The target is a Dabb family protein from Oscillospiraceae.

Target sequence: MIRHIVMWKLTDEAKNSNLQGFVADLQSKFKALIGLVDGLMEIELGLTYEASDYPLVLCCKFTSKEALEGYQVHPAHLAIKDCIKKNTSARIAADYEA

Starting antibody Fv, with heavy (H:) and light (L:) chains each numbered sequentially: VH: QVQLQESGPGLVAPSQSLSITCTVSGFSLTSRNVNWVRQPPGKGLEWLGMISFQGDTYYNSALKSRLSISKDNSKSQVFLKMNSLHTDDTARYYCARVDNGIALYWGQGTTLTVSS VL: DIVLTQSPASLSASVGETVTITCRASGNADNILAWYQQKQGKSPQLLVYYANNLADGVPSRFSGSGSGTQYSLKINSLQPDDFGSYYCQHVYFSIYTFGGGTKLEIK

Here is the predicted structure of the unmutated complex.
């Protein structure tokens, strides 16, 4: 089992616009990857409930490293990545076996 | 070599139930999703449902009340059950392995005739 | 659910002609669109995946294109073996949809 955790800083523009609508739209798009991306077991996007430098958080669970690699290049994921890139200013990630 | 093979009853009377088995080889049912698709004579492909590698099931909304998909991972078998058959359910029934949302490997299909 | 509308429903063409089949999605398909060929009495076979990638062993005279809600399959220089039915397919929230099909017949 592989855990893929990603956290982003939001741009000031993203924080000061319709942030709830932006996050809800992304949550729906990430949820749609279940049953589409092979080996994707769980996926969840959220905002931290307390202030954070990295308030946008994605948590994924994959059956294997190969499944994670397939996810990273999948067209549906790449479309989401483009949207996130426009609204974020920094990214950190951790991949580990669980 | 990836293979899927459907087996079913061939001929069934209206109002009875259909049970079709898809036997797979060359891959594990714990690693790939499987679709069920049917095709009435002279007509197009109609998706029936999918069972995920985790065992979650998804169905065509128009048929959901009559369909049940299950699997036995250890036997490499996927099962399609359809209740309350009508003559309109006469079709060729396929199972297919799904790779990232694409039905890449198809079985040969098995024909079901619903007739009195 | 996303609905796929194929056109034309049928068409007749001669060997050597070029034909284009279209698939319109009721919402953005994000290039998650496949094309299948089905010859009489056979199982469907994948031709194109993710809108414009040819499956292994598919001749280069086949090509897929499109984005958003509009997708096309083009067959250059039709061969006798190309006659049959063609289907587009999309998946959204684990729900699969096929287009209604296009029957390609020899003229």
């Amino acid at each position: 089992m592989i855990r893929h955790i990603v956290m982003w800083k939001l741009t000031d523009e993203a924080k000061n616009s319709n942030l709830q609508g932006f996050v809800a739209d992304l949550q729906s798009k990430f949820k749609a990857l279940i049953g589409l991306v092979d080996g994707l077991m769980e996926i969840e996007l959220g905002l931290t409930y307390e202030a954070s430098d990295y308030p946008l958080v994605l948590c994924c669970k994959f059956t294997s490293k190969e499944a994670l690699e397939g996810y990273q290049v999948h067209p549906a994921h790449l479309a989401i990545k483009d949207c996130i890139k426009k609204n974020t200013s920094a990214r950190i990630a951790a991949d580990y076996e669980a | 070599q990836v293979q899927l093979q459907e087996s079913g009853p061939g001929l069934v009377a209206p109002s009875q139930s259909l049970s079709i088995t898809c036997t797979v080889s060359g891959f594990s049912l714990t690693s790939r999703n499987v679709n069920w698709v049917r095709q009435p004579p002279g007509k197009g492909l109609e998706w029936l449902g999918m069972i995920s590698f985790q065992g979650d099931t998804y169905y065509n909304s128009a048929l959901k009340s009559r369909l049940s998909i299950s699997k036995d991972n250890s036997k490499s078998q996927v099962f399609l059950k359809m209740n309350s058959l009508h003559t309109d359910d006469t079709a060729r029934y396929y199972c297919a392995r799904v790779d990232n949302g694409i039905a890449l490997y198809w079985g040969q299909g098995t024909t079901l005739t619903v007739s009195s | 659910d996303i609905v796929l509308t194929q056109s034309p429903a049928s068409l007749s063409a001669s060997v050597g002609e070029t034909v284009t089949i279209t698939c319109r999605a009721s919402g953005n398909a994000d290039n998650i669109l496949a094309w299948y060929q089905q010859k009489q009495g056979k199982s469907p076979q994948l031709l194109v995946y993710y809108a414009n990638n040819l499956a292994d062993g598919v001749p280069s005279r086949f090509s897929g294109s499109g984005s958003g809600t509009q997708y096309s399959l083009k067959i250059n220089s039709l061969q006798p073996d190309d006659f049959g039915s063609y289907y587009c397919q999309h998946v959204y929230f684990s729900i699969y949809t096929f287009g209604g099909g296009t029957k390609l017949e020899i003229k």

All structures and binding effects described here are computational predictions rather than laboratory measurements.

## Mutant 1: CDR-L3

Q: What is the predicted verdict on L:Phe93→Tyr/L:Tyr96→Arg?

A: Strongly detrimental. In the starting design, L:Phe93 rests against target Lys31 and Ala32, while L:Tyr96 grazes target Gly35. The mutant cannot be placed reliably on the target, so its contacts are unknown. An extra hydroxyl or a new positive charge may be hard to accommodate here, but the two effects cannot be separated. The starting design remains the running best.

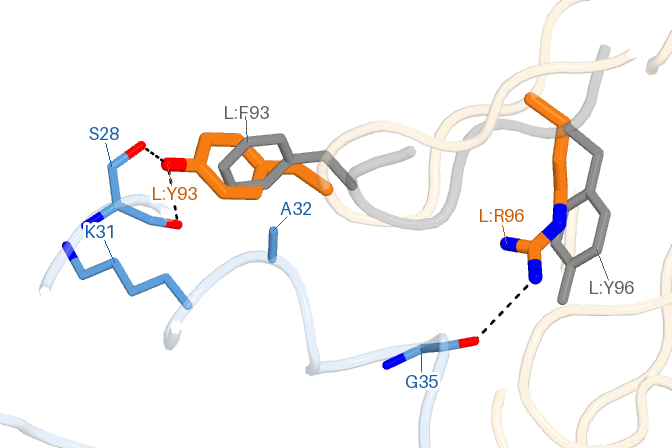
L:Phe93→Tyr/L:Tyr96→Arg near target Lys31, Ala32 and Gly35, with old side chains in gray, new ones in orange and target residues in blue. In every panel, a dashed line is a polar contact in that particular model; the description keeps to bonds found in a majority of the models.

## Mutant 2: CDR-H2

Q: Does H:Tyr58→Ile impair predicted binding to the target?

A: Yes, binding is predicted to suffer, and the replacement is dropped. H:Tyr58 only brushes target Ile34, yet with isoleucine the model finds no dependable binding arrangement. So light a contact does not explain the loss. Perhaps the flat ring supports the antibody's binding surface in a way that a branched aliphatic side chain cannot.

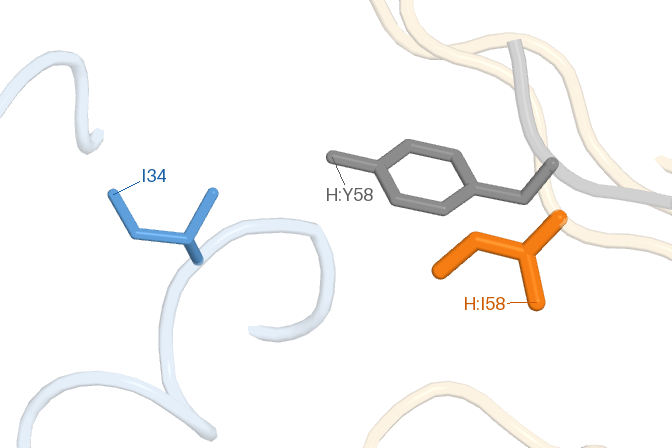
H:Tyr58→Ile beside target Ile34.

## Mutant 3: CDR-H1, H3 and L3

Q: Is H:Arg32→Gly/H:Asn100→Ile/L:Tyr96→Arg expected to out-bind the running best?

A: No, it falls far short in the prediction and is discarded. In the running best, H:Arg32 forms a salt bridge with target Asp38. H:Asn100 hydrogen-bonds with that same residue and lies against target His74. Glycine cannot supply the charge, nor isoleucine the side-chain hydrogen bond, and L:Tyr96 again gives up its ring near target Gly35. The mutant's placement is uncertain, and any of the three replacements could contribute.

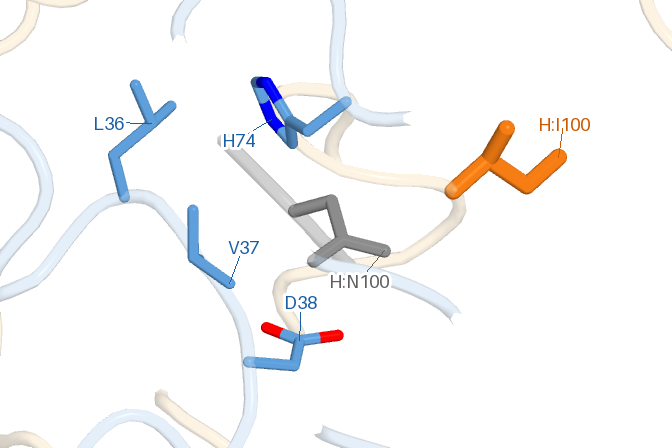
H:Asn100→Ile near target Leu36, Val37, Asp38 and His74, with the mutant superimposed on the earlier design's pose.

## Mutant 4: CDR-H2 and L3

Q: True or false: H:Met50→Tyr/L:Tyr96→Phe is predicted to bind less tightly than the running best.

A: True, much less tightly, and neither replacement is kept. Both original residues lightly touch target Gly35, and no trustworthy complex emerges for the mutant. A rigid ring in place of flexible methionine may crowd this target loop, or the lost hydroxyl of L:Tyr96 may matter.

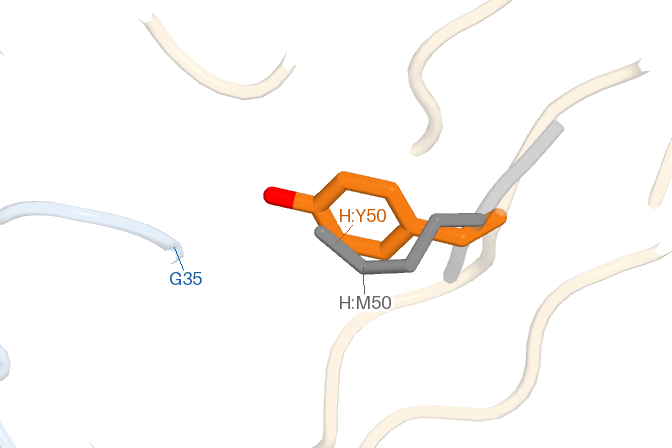
H:Met50→Tyr beside target Gly35.

## Mutant 5: CDR-L3

Q: Would L:Phe93→Gly disrupt binding in the model?

A: No, it enhances predicted binding, and this mutant becomes the running best. The ring's contact with target Lys31 and Ala32 shrinks to a light touch on Ala32. Elsewhere, H:Met50 settles against target Gly35, L:Asp30 reaches target Ala79, and the H:Asn100 backbone gains a hydrogen bond to target His74, although L:Tyr50 loses its packing against that histidine. Removing the bulky ring plausibly lets the antibody seat itself better overall.

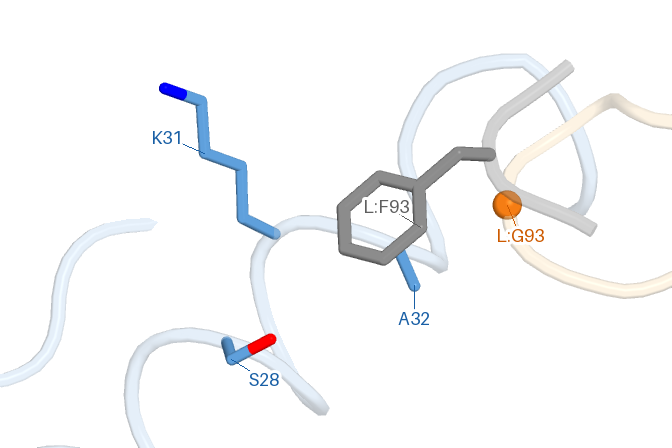
L:Phe93→Gly near target Ser28, Lys31 and Ala32.

## Mutant 6: CDR-L3

Q: Which label fits the prediction for L:Val91→Thr/L:Ser94→Gly: beneficial, detrimental or neutral?

A: Beneficial, and both replacements carry forward. Locally, contact decreases. Threonine, a polar counterpart of valine, only skims target Leu36, where valine nestled. Glycine gives up serine's hydrogen bond to the backbone of target Ile34 and lies loosely along Ala32, Ile34 and Gly35. However, H:Tyr58 now presses against target Gly35, and L:Tyr50 regains its packing with target His74. The gain may come from this resettling, though neither replacement can be credited alone.

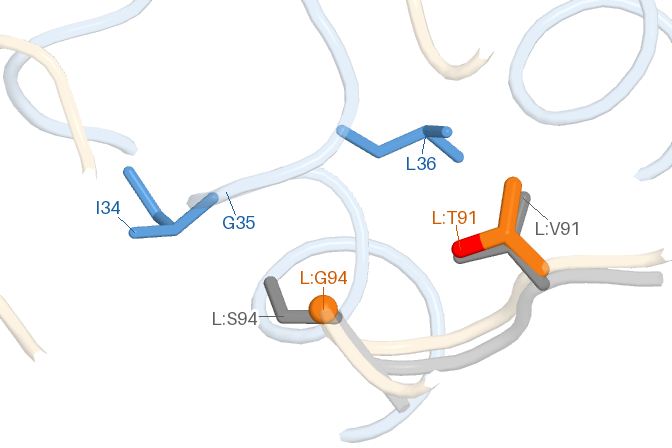
L:Val91→Thr/L:Ser94→Gly near target Ile34, Gly35 and Leu36.

## Mutant 7: CDR-H2

Q: What is the computed verdict on H:Gln54→Val?

A: Neutral, so the running best keeps its glutamine. H:Gln54 lies against target Met41, in a strand, and hydrogen-bonds to its backbone. The shorter, nonpolar valine cannot make that bond and scarcely reaches Met41. The near tie suggests that the bond adds little, perhaps because water can satisfy the same groups.

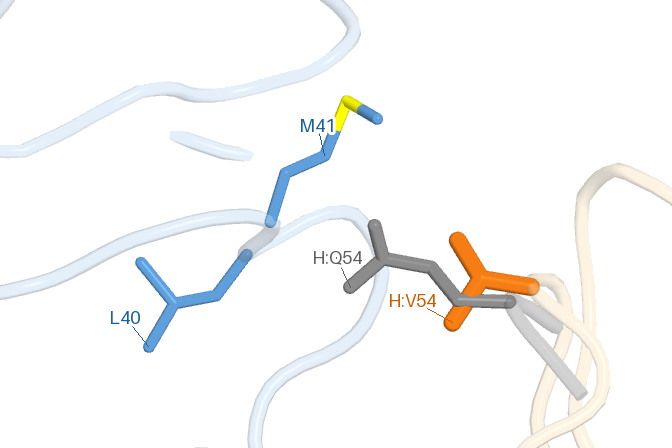
H:Gln54→Val near target Leu40 and Met41.

## Mutant 8: CDR-H2 and H3

Q: Does H:Tyr58→Leu/H:Gly101→Arg impair modelled binding?

A: Yes, predicted binding is severely impaired, and the pair is rejected. In the running best, H:Tyr58 sits against target Gly35, and H:Gly101 makes a backbone-to-backbone hydrogen bond with target Leu36. The mutant has no credible docked position. Such a close backbone approach may leave no room for arginine, but losing the tyrosine ring is also suspect, given mutant 2.

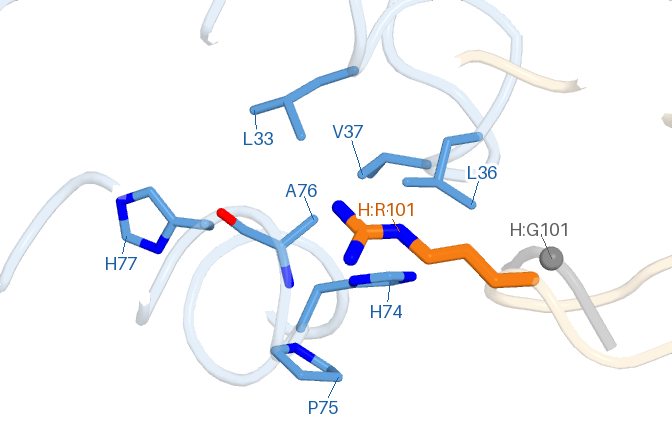
H:Gly101→Arg near target Leu36, Val37, His74 and Ala76, with the mutant overlaid on the earlier design's pose.

## Mutant 9: CDR-H2 and L3

Q: Can H:Tyr58→Met/L:Tyr96→Asp out-bind the running best in the model?

A: No, it is predicted to fall well short and is set aside. Both tyrosines border target Gly35, H:Tyr58 closely and L:Tyr96 loosely, and without them the model cannot settle on a complex. Aromatic rings can lie flat against the exposed backbone at a glycine. Methionine may be a poor substitute, and aspartate brings a charge with no obvious partner.

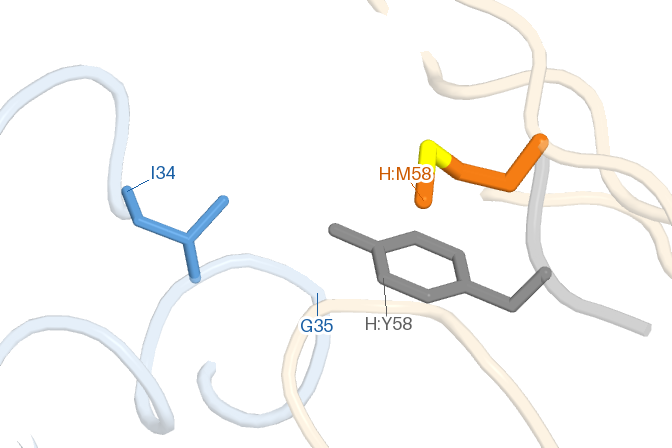
H:Tyr58→Met near target Ile34 and Gly35.

## Mutant 10: CDR-H2

Q: True or false: H:Gln54→His is expected to bind less tightly than the running best.

A: True, predicted binding is weaker, so glutamine stays. Histidine loses the hydrogen bond and close packing with target Met41, retaining only glancing contact with Leu40 and Met41. Valine lost the same interactions without a clear cost, so their absence is not a sufficient explanation. The rigid, polar ring may fit awkwardly beside this strand.

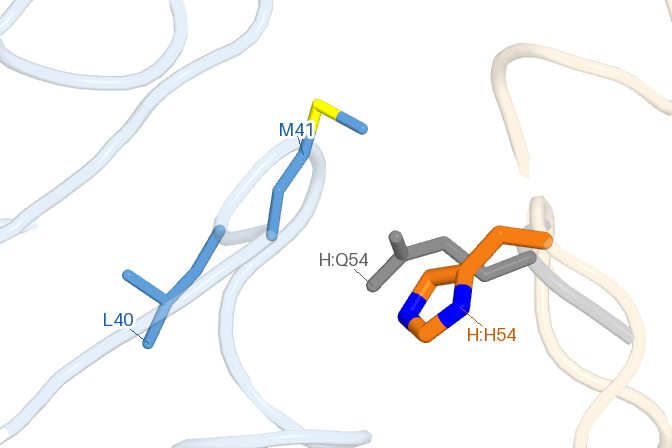
H:Gln54→His near target Leu40 and Met41.

## Mutant 11: CDR-H3, L2 and L3

Q: Would H:Leu104→Ala/L:Tyr50→Phe/L:Gly94→Arg disrupt predicted binding?

A: No, modelled binding improves, and all three enter the running best. L:Arg94 restores the hydrogen bond to the target Ile34 backbone that glycine lacked. L:Phe50 lies against target His74 and Pro75 as tyrosine did, suggesting that the ring suffices there. Neither leucine nor alanine at H:104 makes lasting target contact.

Meanwhile, L:Ile32 gains contact with target His74, H:Met50 and H:Tyr58 ease away from target Gly35, and H:Gln54 loses its hydrogen bond. The new bond at L:94 is a plausible contributor, but its effect is not isolated.

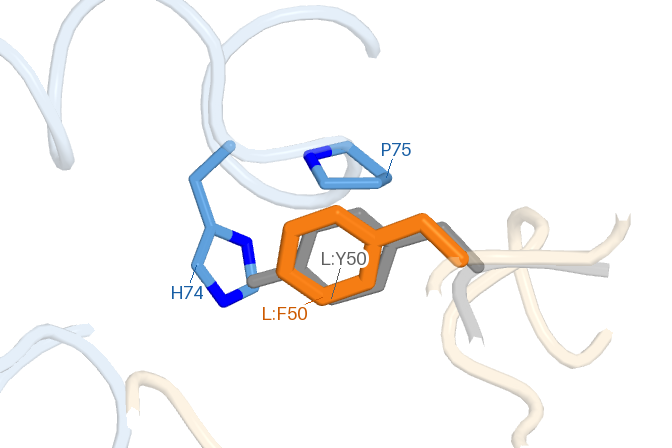
L:Tyr50→Phe beside target His74 and Pro75.

## Mutant 12: CDR-H3

Q: Is H:Asn100→Val/H:Gly101→Ser predicted to be beneficial, detrimental or neutral?

A: Detrimental, by a wide margin, and it is not adopted. H:Asn100 links target Asp38 and His74: its backbone hydrogen-bonds to both, and its side chain bonds to the Asp38 backbone. H:Gly101 by now only grazes target Leu36. The mutant yields no reliable pose. Valine lacks the amide and may distort the loop, while serine adds bulk where space may be scarce.

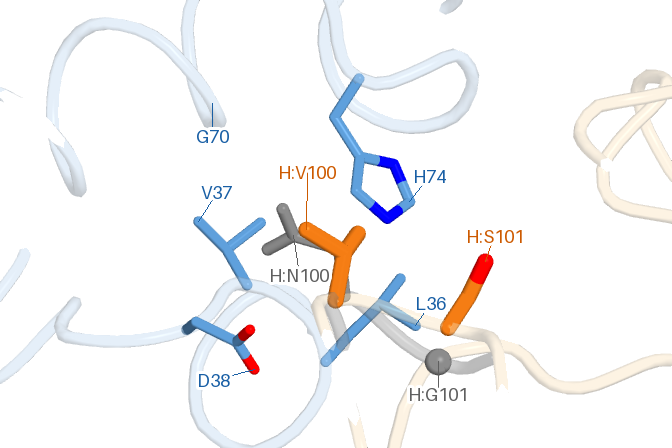
H:Asn100→Val/H:Gly101→Ser near target Leu36, Asp38 and His74, with the mutant superimposed on the earlier design's pose.

## Mutant 13: CDR-H1 and L3

Q: What verdict does the model give H:Arg32→Pro/L:Gly93→Ser?

A: Detrimental, leaving the running best unchanged. Proline abandons the salt bridge to target Asp38 and makes no persistent target contact. L:Ser93 rests against target Ala32, whereas glycine skimmed Gly35 and Leu36. Further contacts appear between H:Met50 and target Gly35, L:Asp30 and target Ala79, and L:Tyr92 and target Ala32. The lost charge pair probably outweighs this added packing, though serine may share the blame.

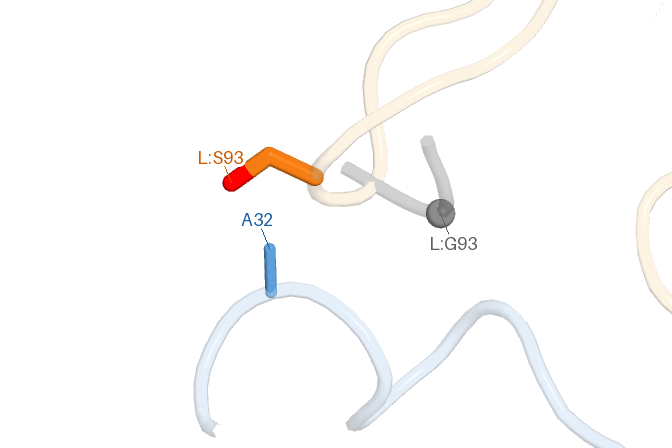
L:Gly93→Ser beside target Ala32, with the old binder overlaid on the new pose.

## Mutant 14: CDR-L1 and L2

Q: Is L:Asn31→Arg/L:Phe50→Leu expected to impair binding?

A: Yes, predicted binding drops sharply, and both are discarded. L:Asn31 lightly touches target Pro75, and L:Phe50 covers His74 and Pro75. The mutant cannot be positioned with confidence. Leucine is hydrophobic but lacks the flat aromatic face that suits histidine and proline rings. A long, charged arginine next to the same patch could also interfere.

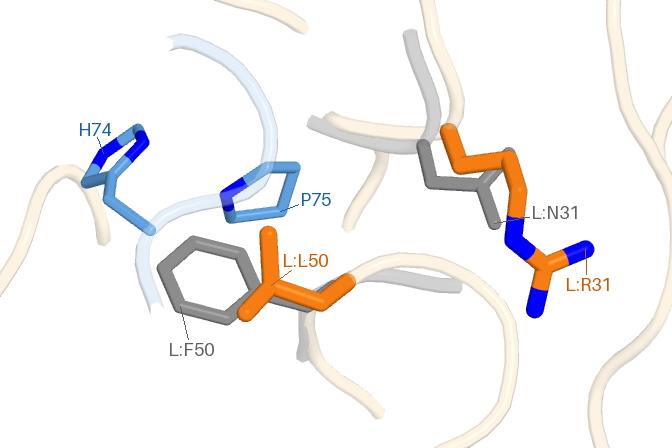
L:Asn31→Arg/L:Phe50→Leu near target His74 and Pro75, with the mutant overlaid on the earlier design's pose.

## Mutant 15: CDR-H1, H3 and L2

Q: Can H:Arg32→Thr/H:Asp99→His/L:Phe50→Trp beat the running best in predicted binding?

A: No, it trails far behind in the model and is dropped. Two changes look attractive locally. H:His99 replaces a negative charge close to target Asp38 with a hydrogen bond and packing, and L:Trp50 extends its contact from target His74 and Pro75 to Val73. H:Thr32, however, loses the Asp38 salt bridge and has no stable target contact. As in mutant 13, added contacts accompany a poorer prediction when the arginine goes, which points to its importance without proving it.

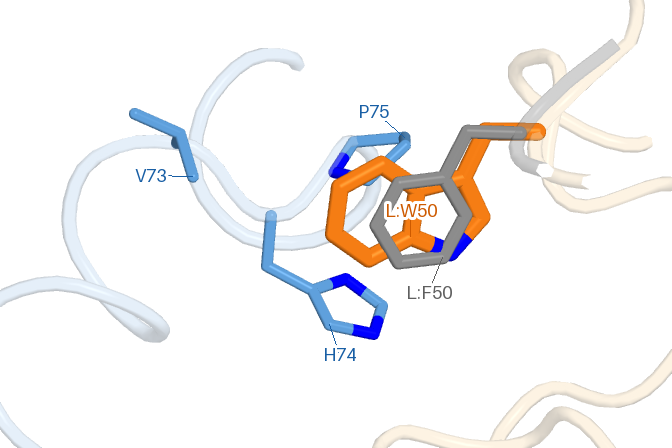
L:Phe50→Trp near target Val73, His74 and Pro75.

## Mutant 16: CDR-L1

Q: True or false: L:Ile32→Met binds less tightly than the running best in the model.

A: True, its predicted binding is weaker, so isoleucine is retained. L:Ile32 fits against target His74 and Ala76. Methionine contacts His74 and Pro75 instead, and L:Phe50 loses its packing with His74. New contacts from L:Asp30 to target Ala79 and from L:Arg94 to target Gly35 do not compensate. The longer, flexible side chain seems to intrude on the patch that the phenylalanine occupies.

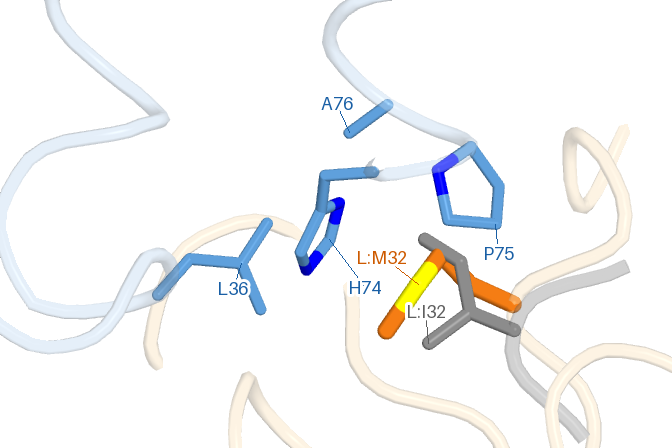
L:Ile32→Met near target Leu36, His74, Pro75 and Ala76.

## Mutant 17: CDR-H2, H3 and L3

Q: Would H:Gln54→Trp/H:Val98→Arg/L:Arg94→Tyr disrupt computed binding?

A: Yes, predicted binding is badly disrupted, and none is kept. In the running best, H:Gln54 brushes target Leu40 and Met41, H:Val98 brushes target Asp38, and L:Arg94 hydrogen-bonds to the target Ile34 backbone. Arginine near Asp38 might seem complementary, but no convincing complex forms to show such a pairing. Crowding at H:54 or H:98, or loss of the bond at L:94, could each be responsible.

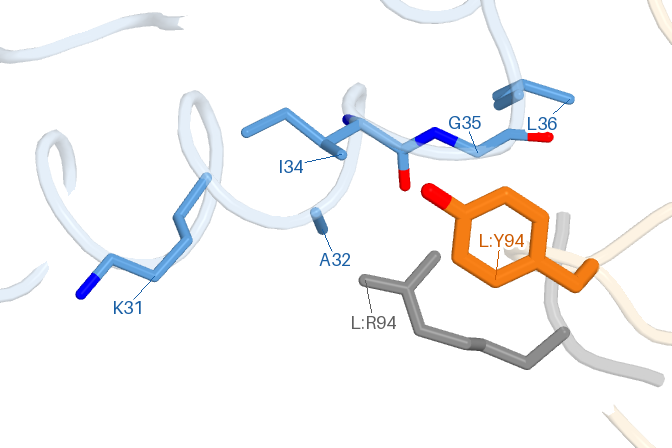
L:Arg94→Tyr near target Ala32, Ile34, Gly35 and Leu36, with the mutant superimposed on the earlier design's pose.

## What the predictions favor

The overall best is mutant 11, which has a confidently modelled interface and is predicted to bind far better than the starting design. Its differences from the start are H:Leu104→Ala/L:Tyr50→Phe/L:Val91→Thr/L:Phe93→Gly/L:Ser94→Arg.

Final sequence: VH: QVQLQESGPGLVAPSQSLSITCTVSGFSLTSRNVNWVRQPPGKGLEWLGMISFQGDTYYNSALKSRLSISKDNSKSQVFLKMNSLHTDDTARYYCARVDNGIAAYWGQGTTLTVSS VL: DIVLTQSPASLSASVGETVTITCRASGNADNILAWYQQKQGKSPQLLVYFANNLADGVPSRFSGSGSGTQYSLKINSLQPDDFGSYYCQHTYGRIYTFGGGTKLEIK

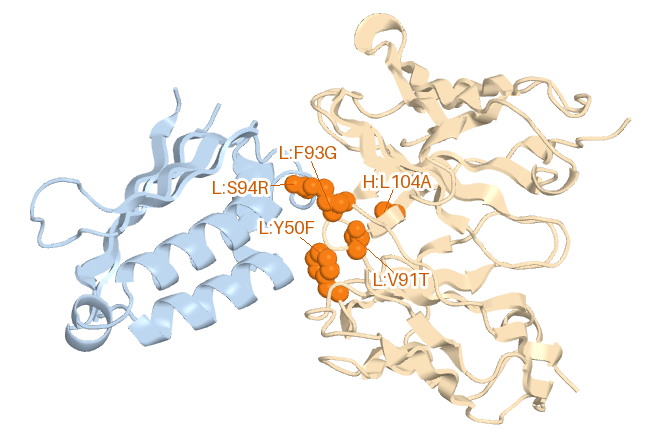
The final complex, with the target in pale blue, the binder in pale orange and side chains that differ from the start as orange spheres.

At target Asp38, the predictions favor a positive partner, H:Arg32, and a small polar amide, H:Asn100, which also links to target His74. Every mutant that replaces either fares worse, although each carries other replacements too. The nearby like charge of H:Asp99 persists in the best design, and its removal is never tested alone.

Around target His74, Pro75 and Ala76, they favor an aromatic ring at L:50, phenylalanine in the best design, beside the compact, branched L:Ile32. Another ring, H:Phe53, covers target Gly39, Met41 and Thr63 and is never varied. Its neighbor H:54 accepts glutamine or valine, but histidine does worse.

Along the target loop from Ile34 to Leu36, the favored design offers hydrogen bonds to the backbone, from L:Arg94 to Ile34 and from H:Asn33 to Gly35, with glycines at L:93 and H:101 apparently leaving room for a close approach.

The predictions argue against a bulky ring at L:93, methionine at L:32 and loss of the H:Tyr58 ring, however light its contact. On the weaker evidence of combined replacements, they also discourage changing L:Tyr96, enlarging H:Gly101 or trading the Asp38 salt bridge for extra packing elsewhere.